# Editing an antibody Fv against PTS ascorbate transporter subunit IIB

The binder covers a surface of the bacterial PTS ascorbate transporter subunit IIB where a glycine-containing loop runs into a largely hydrophobic helix, flanked by other loops and helices. All structures and binding outcomes here are computed predictions, not measurements.

Target, possibly one domain of the protein: MKILTVCGLGMGSSLILKMNVEAVLKQHGIQASVEHMDVSSAASANADVVITNAELVDNLKHLSCPVVVVNNYIDNAEITAALTQAKILPAGEPS

Starting Fv: VH: QVQLVQSGAEVKKPGSSVKVSCKASGGSFKYLYISWVRQAPGQGLEWMGGIIVIVGEANYAQKFQGRVTITADESSAYMELSSLRSEDTAVYYCATYELYISREALEYWGQGTLVTVSS VL: DIQMTQSPSTLSASVGDRVTITCRASQNILFFLAWYQQKPGKAPNLLIYKASTLQTGVPSRFSGSGSGTEFTLTISSLQPDDLATYYCQQNSEIRTFGQGTKVEVK

The predicted pose of the binder on its target:
């Protein structure tokens, strides 16, 4: 399982998102490779899931893998919801 | 709201070094990307480099590679420029944005620090 | 490093005029471009980020457009408070500014 975090032309924001995605995966006991990239590098990359912000989705629509959205890179609830949407985490909401 | 307060003006001799500080308040310092930008008298803005505070990783414009070092501690960033020449006379700004929001542009600016290099 | 070229270098305009400043990148930067305003003796202020998004508190007479390699800052009706120098900046890992455009009163 390879996850890419993609947030802009620089590596700083995608690195923050990578670190927090790794933390959420560790909390749930899920093994995955998480890599951060800028949007130009991500255009030719192979991944099972791409996590990006809403403004970059259109730049990444050509990818064959799911593209999911996180806009606040330190919001672990938003990150958990995105990983659940991508079917990396189980849909475990009690109700 | 992030606020940036820089150290005071400096007068330096050619061949020496200067270290300008930039103290941040009003936000989460570890999530800042802090850039240093200079402006020589009557000239435009020139980006020197920046630092991702949480990991301590700095990058530099090619022009300044080898002469500039950017570092950070718990609440402040620092820019050190070595082998000073008269052409390095400028106002030095720190500027920042919060990495967890994909803004990418420098939203908050320090007041500037004048560095004068003269014999 | 990506080169940014602004035009014009100096612009004279009257209050009420429509002002247009252009910025060209040496390679594709998508929409990752910012515009700054700087008044004498002051730090720059962010006007526009991501090519077209107005920073909070910036008057609606300012607008930005473009993508790829060509970008435009427009002031729809110049005000006295808008007399300043304007800079574009590309926002990749190694950032670069344009050389600036000074806006003066005719």
């Amino acid at each position: 399982m390879k996850i890419l975090t993609v947030c802009g032309l620089g590596m700083g924001s995608s690195l923050i998102l990578k670190m927090n995605v790794e933390a959420v995966l560790k909390q749930h006991g899920i093994q995955a490779s998480v890599e951060h990239m800028d949007v130009s590098s991500a255009a030719s990359a192979n991944a099972d899931v791409v996590i990006t912000n809403a403004e970059l989705v259109d730049n990444l629509k050509h990818l064959s893998c799911p593209v999911v959205v996180v806009n606040n890179y330190i919001d672990n609830a938003e990150i958990t919801a995105a990983l659940t949407q991508a079917k990396i985490l189980p849909a475990g909401e009690p109700s | 709201q992030v606020q940036l307060v820089q150290s005071g003006a400096e007068v330096k001799k050619p061949g020496s070094s200067v270290k300008v500080s930039c103290k941040a308040s009003g936000g989460s310092f570890k999530y800042l990307y802090i850039s240093w930008v200079r402006q020589a008298p009557g000239q435009g803005l020139e980006w020197m480099g920046g630092i991702i505070v949480i990991v301590g990783e700095a990058n530099y414009a090619q022009k300044f590679q080898g002469r500039v070092t950017i570092t950070a501690d718990e609440s402040s960033a620092y820019m050190e420029l070595s082998s000073l020449r008269s052409e390095d006379t400028a106002v030095y700004y720190c500027a920042t944005y919060e990495l967890y929001i994909s803004r990418e542009a420098l939203e908050y600016w320090g007041q500037g620090t004048l560095v004068t290099v003269s014999s | 490093d990506i080169q940014m070229t602004q035009s014009p270098s100096t612009l004279s305009a009257s209050v009420g005029d429509r002002v247009t400043i252009t910025c060209r990148a040496s390679q594709n930067i998508l929409f990752f471009l910012a515009w700054y305003q700087q008044k004498p003796g002051k730090a720059p202020n962010l006007l526009i980020y991501k090519a077209s998004t107005l920073q909070t508190g910036v008057p609606s007479r300012f607008s930005g457009s473009g993508s790829g390699t060509e970008f435009t800052l427009t002031i729809s009706s110049l005000q006295p408070d808008d007399l300043a120098t304007y800079y574009c900046q590309q926002n990749s890992e190694i950032r670069t500014f344009g050389q600036g455009t000074k806006v003066e009163v005719k």

Numbering is sequential along each chain. VH and VL mark the binder's residues, and the residues they contact belong to the target. VH lies along target Gly12 to Met19 and reaches Tyr73 and Ile74, while VL covers Gly8, Leu9, Val39, Glu55 and Leu56. Each variant is compared with the parent sequence, the best design up to that point.

## VH Tyr100→Val + VL Phe32→Gln

VH Tyr100 makes a backbone-to-backbone hydrogen bond with target Tyr73 and rests against Ile74, and VL Phe32 covers Gly8, Leu9 and Leu56. Given these edits, the model would expect greatly diminished binding, and the parent sequence stays. The Fv cannot be placed reliably. Losing aromatic bulk in both chains is a plausible cause.

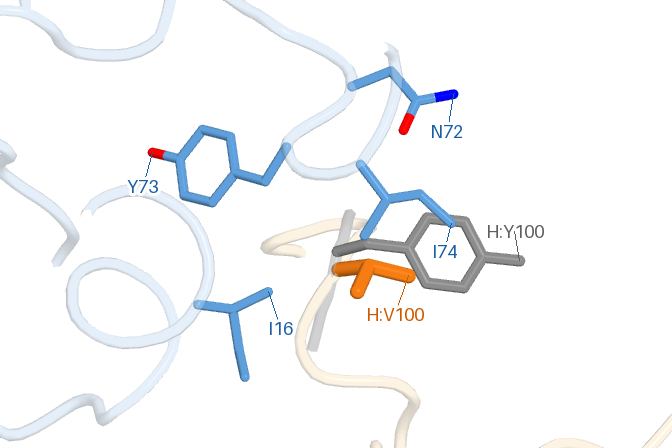
VH Tyr100→Val near target Tyr73 and Ile74, with the old side chain gray, the new one orange and target residues blue. Throughout, dashed lines are the polar contacts of just the one model drawn; only those that persist from model to model count as bonds in the text.

## VH Tyr31→Phe + VL Glu93→Asp

VH Tyr31 lies against target Ile16 and Ile74, while VL Glu93 grazes Leu9, Gly10 and Met11. The pair appears to impair predicted binding and is dropped. No dependable complex emerges, so contacts cannot show whether the missing hydroxyl or the shorter acid matters.

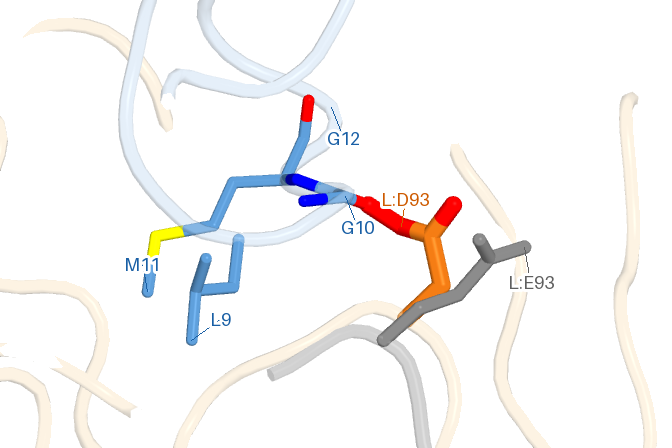
VL Glu93→Asp near target Leu9, Gly10 and Met11.

## VL Phe31→Val + VL Ser92→Asp

VL Phe31 sits against target Glu55 and Leu56, and VL Ser92 against Leu9. By prediction, this variant should bind less tightly than the parent sequence, which is kept. Its placement is uncertain. Shrinking a hydrophobic side chain and putting a charge beside leucine could each be costly.

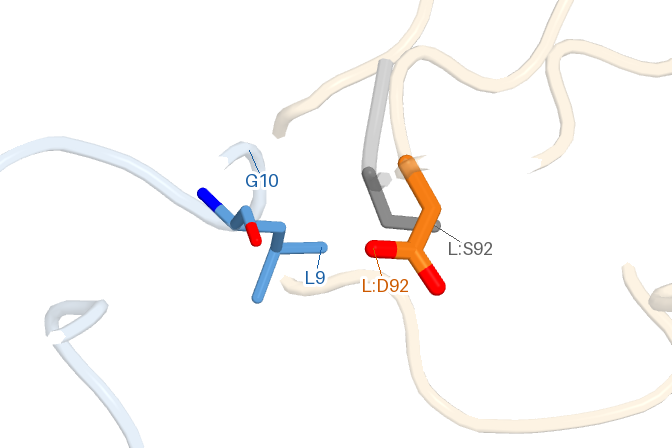
VL Ser92→Asp near target Leu9 and Gly10.

## VL Leu30→Phe

VL Leu30 contacts target Val39. Predicted affinity with phenylalanine is greatly improved, and the variant becomes the parent sequence. The ring keeps Val39 and adds Leu9, Ser40 and Asn59, while VL Ile29 also reaches Leu9. The broader side chain probably buries surface that leucine leaves open. This seems to outweigh VH Ser102 losing its hydrogen bond to Asn53 and its contact with Tyr73.

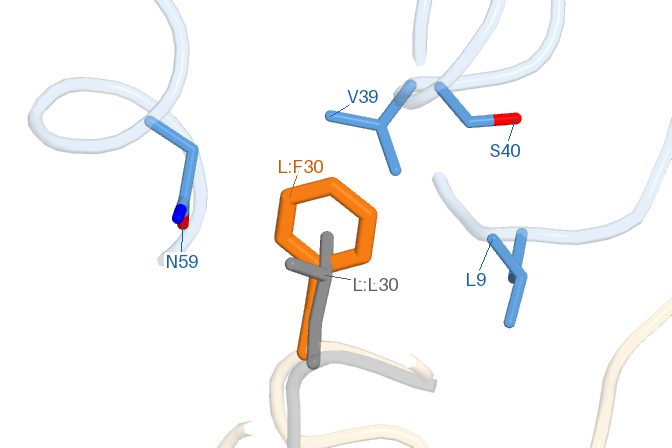
VL Leu30→Phe among target Leu9, Val39, Ser40 and Asn59.

## VH Tyr100→Asn

VH Tyr100 bonds to the backbone of target Tyr73 and touches Ile74. Given asparagine here, the model would expect diminished binding, so tyrosine stays. Both contacts survive, and VH Ser102 regains Tyr73. The contacts therefore do not explain the loss, though a small amide may cover Ile74 less well than a ring.

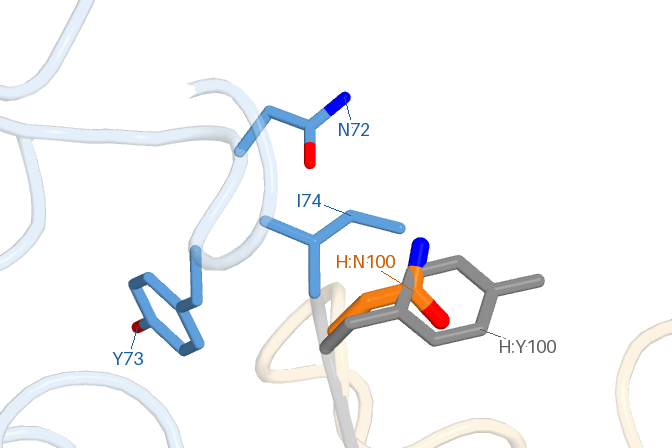
VH Tyr100→Asn beside target Asn72, Tyr73 and Ile74.

## VH Tyr31→Trp + VH Tyr97→Arg

VH Tyr31 contacts target Ile16 and Ile74, and VH Tyr97 only brushes Ser13. Together the edits appear to improve predicted binding, and both are carried forward. Tryptophan keeps the same partners, while arginine hydrogen-bonds to Ser13. The larger ring may suit the isoleucines and the long donor may suit the serine, but their contributions cannot be separated.

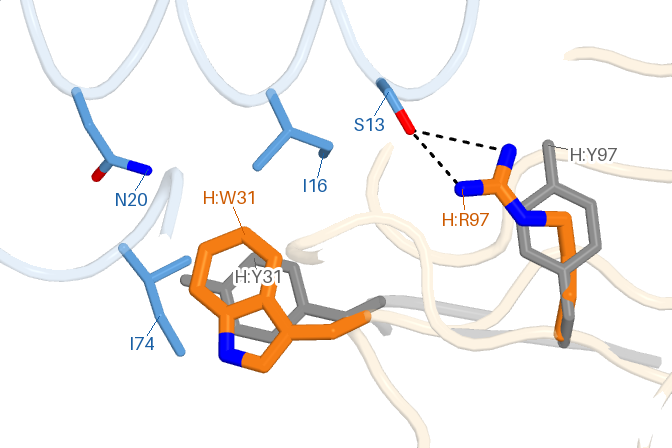
VH Tyr31→Trp + VH Tyr97→Arg near target Ser13, Ile16 and Ile74.

## VH Ser102→Gly + VL Phe31→Leu

VH Ser102 rests against target Asn53, and VL Phe31 against Glu55 and Leu56. In the model, this variant should bind far less tightly than the parent sequence, and it is set aside. Glycine only skims Asn53 and Tyr73, leucine hardly reaches Glu55, and VL Phe30 loses Asn59. The smaller residues seem to leave this region loosely filled.

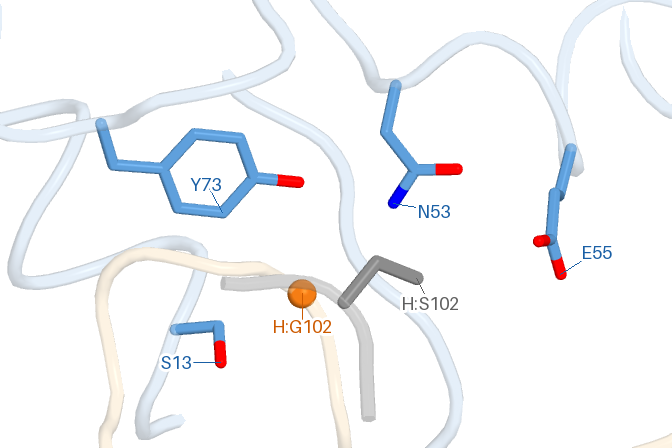
VH Ser102→Gly near target Asn53 and Tyr73.

## VH Val55→Phe

VH Val55 contacts target Leu15. Predicted affinity for the phenylalanine variant is compromised, so valine remains. The ring touches Leu15, Ile16 and Met19, and VH Trp31 gains Met19. Added contact does not account for a loss, although the bulk may crowd the helix.

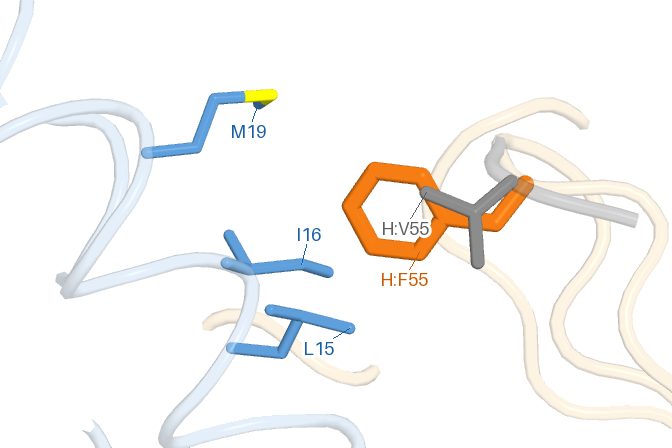
VH Val55→Phe against target Leu15, Ile16 and Met19.

## VH Leu99→Pro + VH Ile101→Phe

VH Leu99 lies over target Gly12, Ser13 and Ile16, and its backbone hydrogen-bonds to Ser13. VH Ile101 lightly touches Ser13, Asn71 and Tyr73. Given these edits, the model would expect sharply diminished binding, and neither is kept. The Fv finds no well-defined position. Proline lacks a backbone NH and could distort CDR-H3, though the new ring may also interfere.

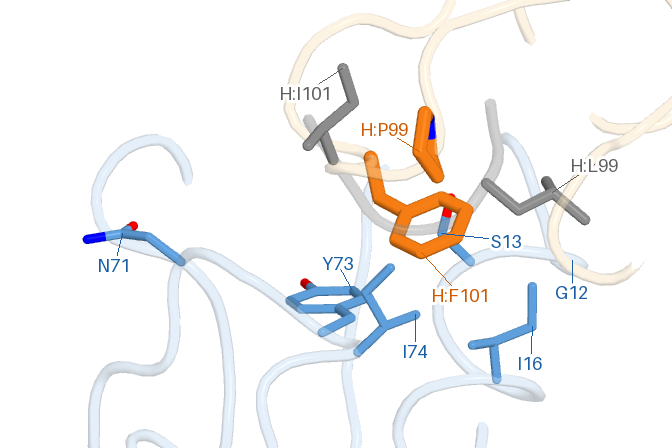
VH Leu99→Pro + VH Ile101→Phe near target Gly12, Ser13, Ile16 and Tyr73.

## VH Ser102→Asp + VL Ser92→Asp

VH Ser102 contacts target Asn53, and VL Ser92 contacts Leu9. The pair appears to impair predicted binding severely and is discarded. VH Asp102 touches Cys7 and Tyr73 and hydrogen-bonds to Asn53 and the Gly8 backbone. VL Asp92 stays against Leu9, while VH Ile52 loses Gly12. Stripping water from the carboxylates may cost more than the new bonds repay.

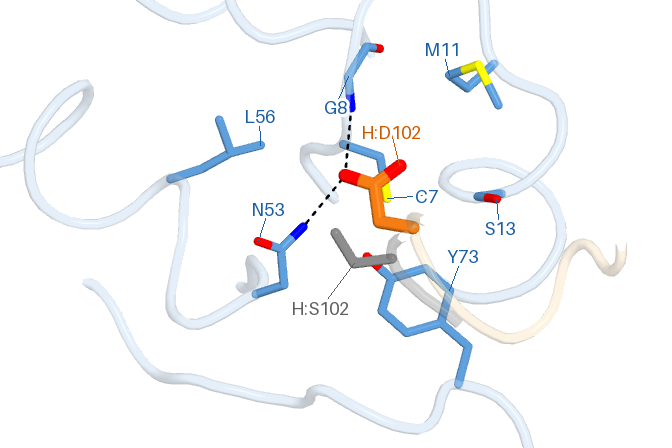
VH Ser102→Asp near target Cys7, Gly8, Asn53 and Tyr73.

## VH Trp31→Tyr + VH Ile101→Thr

VH Trp31 covers target Ile16 and Ile74, and VH Ile101 grazes Ser13, Asn71 and Tyr73. This variant should, by prediction, bind less tightly than the parent sequence, which stands. Both new residues keep the old partners, leaving the loss unexplained by contacts. Each edit does reduce nonpolar surface.

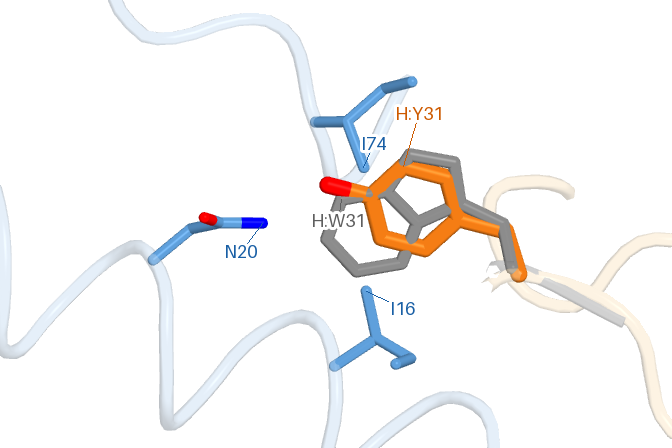
VH Trp31→Tyr near target Ile16, Asn20 and Ile74.

## VL Asn91→Asp + VL Arg95→Lys

VL Asn91 brushes target Leu9 and Gly10, while VL Arg95 has no consistent target contact. Predicted affinity for the pair is improved, and both edits enter the parent sequence. Aspartate is as marginal as asparagine, and lysine makes no lasting contact either. Any benefit is probably indirect, perhaps through the shape of CDR-L3.

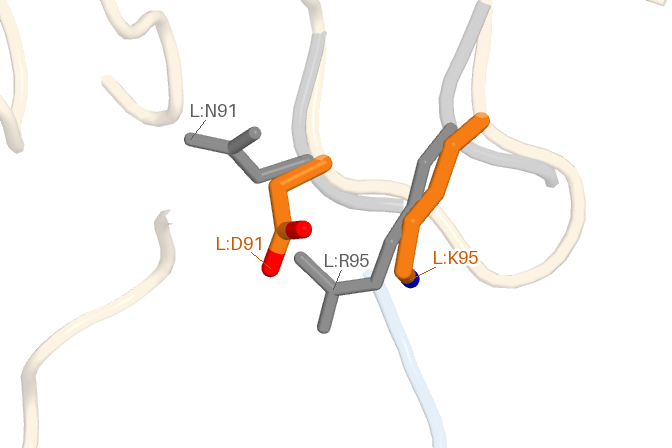
VL Asn91→Asp + VL Arg95→Lys, with no target residue close enough to be drawn.

## VH Ile101→Thr

VH Ile101 makes glancing contact with target Ser13, Asn71 and Tyr73. Given threonine alone, the model would expect diminished binding, so isoleucine stays. The contacts are unchanged, which hints that isoleucine supports the loop itself. This edit could also explain the earlier loss alongside VH Trp31→Tyr, leaving the value of tryptophan unresolved.

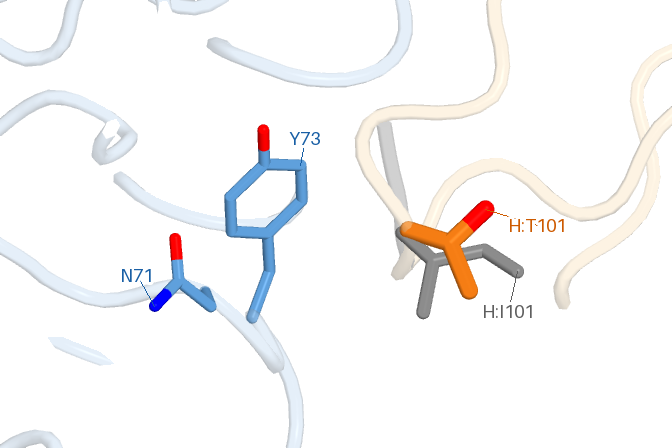
VH Ile101→Thr near target Asn71 and Tyr73.

## VH Ile54→Leu + VL Phe32→Trp

VH Ile54 contacts target Met19, and VL Phe32 covers Gly8, Leu9 and Leu56. The combination appears to weaken predicted binding greatly and is not adopted. Leucine adds Ile16 and tryptophan keeps the ring's partners, but VL Phe31 loses Leu56. The larger ring may displace its neighbour, although the VH edit could share the blame.

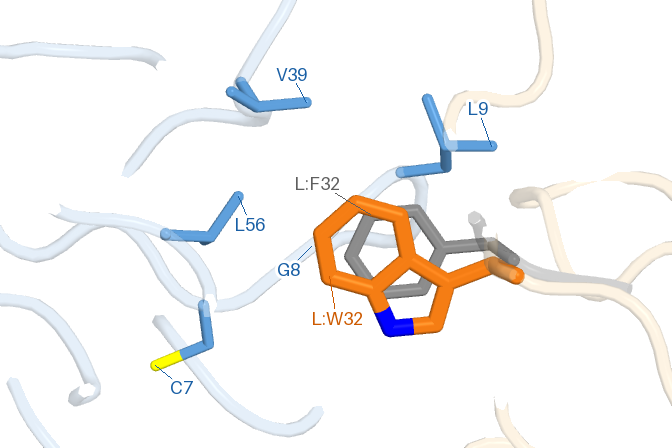
VL Phe32→Trp near target Gly8, Leu9 and Leu56.

## VH Tyr100→Ser

VH Tyr100 pairs with the backbone of target Tyr73 and lies against Ile74. The serine variant is expected to bind less tightly than the parent sequence, so tyrosine is retained. Both contacts persist, but VH Ile52 loses Gly12. As with asparagine, the backbone bond seems insufficient without the large side chain.

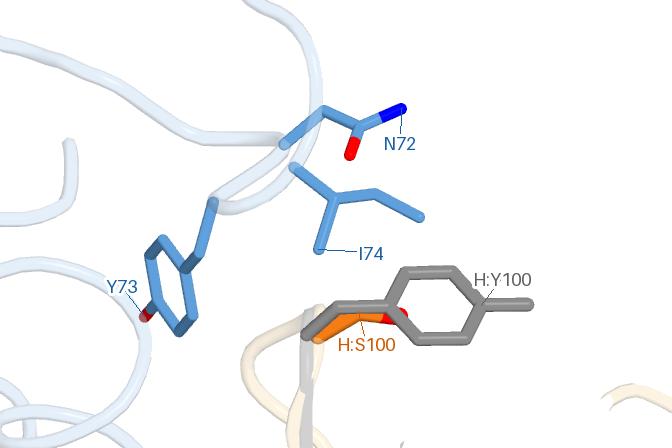
VH Tyr100→Ser beside target Asn72, Tyr73 and Ile74.

## VL Asn28→Trp + VL Phe32→Ser

VL Asn28 has no stable target contact, while VL Phe32 meets target Gly8, Leu9 and Leu56. Predicted affinity for this pair is compromised, and the parent sequence is unchanged. Tryptophan fails to engage the target, and serine retains only Leu9. Uncovering Gly8 and Leu56 is the likelier cause.

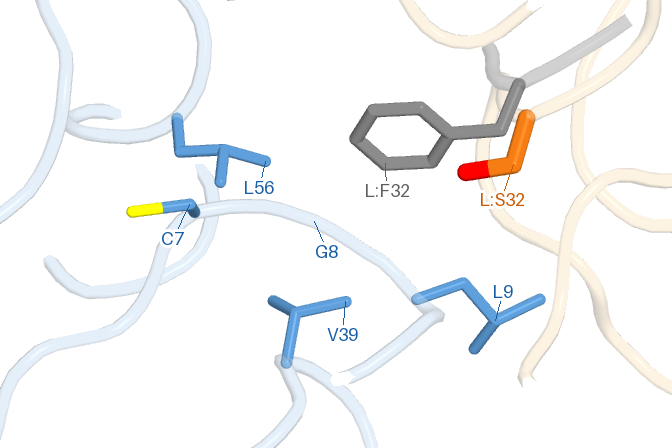
VL Phe32→Ser near target Gly8, Leu9 and Leu56.

## The final design

The best design carries VH Tyr31→Trp + VH Tyr97→Arg + VL Leu30→Phe + VL Asn91→Asp + VL Arg95→Lys. It is predicted to bind far better than the starting Fv, with a confidently modelled interface.

Final Fv: VH: QVQLVQSGAEVKKPGSSVKVSCKASGGSFKWLYISWVRQAPGQGLEWMGGIIVIVGEANYAQKFQGRVTITADESSAYMELSSLRSEDTAVYYCATRELYISREALEYWGQGTLVTVSS VL: DIQMTQSPSTLSASVGDRVTITCRASQNIFFFLAWYQQKPGKAPNLLIYKASTLQTGVPSRFSGSGSGTEFTLTISSLQPDDLATYYCQQDSEIKTFGQGTKVEVK

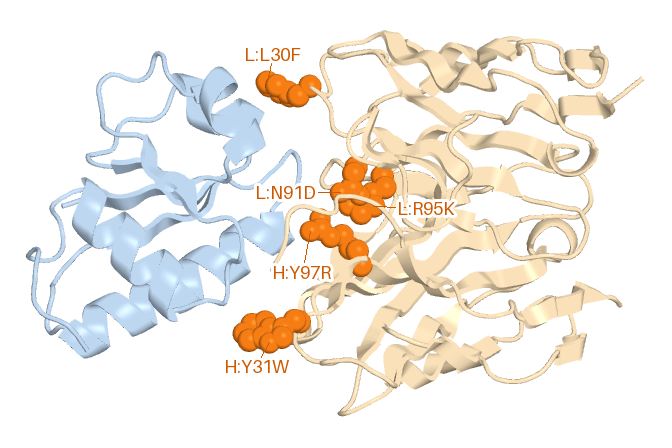
The final complex, with the target pale blue, the binder pale orange and side chains that differ from the start as orange spheres.

## What the predictions favor

Around target Leu9, Val39 and Leu56, the predictions favor phenylalanines at VL 30, 31 and 32. The evidence is clearest at VL 30, since the others change only in paired edits. Beside this cluster, the best design has VL Lys50 in a salt bridge with target Glu55 and VL Glu93 hydrogen-bonded to the Met11 backbone.

Along the target helix, they favor aliphatic residues at VH 52, 54, 55 and 99, with valine preferred to phenylalanine at VH 55. Target Ile74 is best served by aromatics at VH 31 and 100. The polar anchors run from VH Arg97 and the VH Leu99 backbone to target Ser13, and from the VH Tyr100 backbone to Tyr73. Away from close contact, isoleucine is favored over threonine at VH 101, as is the pair VL Asp91 and Lys95 over the original residues.

The predictions disfavor small polar residues at VH 100. With less certainty, because the edits come in pairs, they argue against proline at VH 99, glycine or aspartate at VH 102, aspartate at VL 92, smaller residues at VL 31, and either shrinking or enlarging VL Phe32. Extra contacts alone do not ensure better predicted binding on this surface.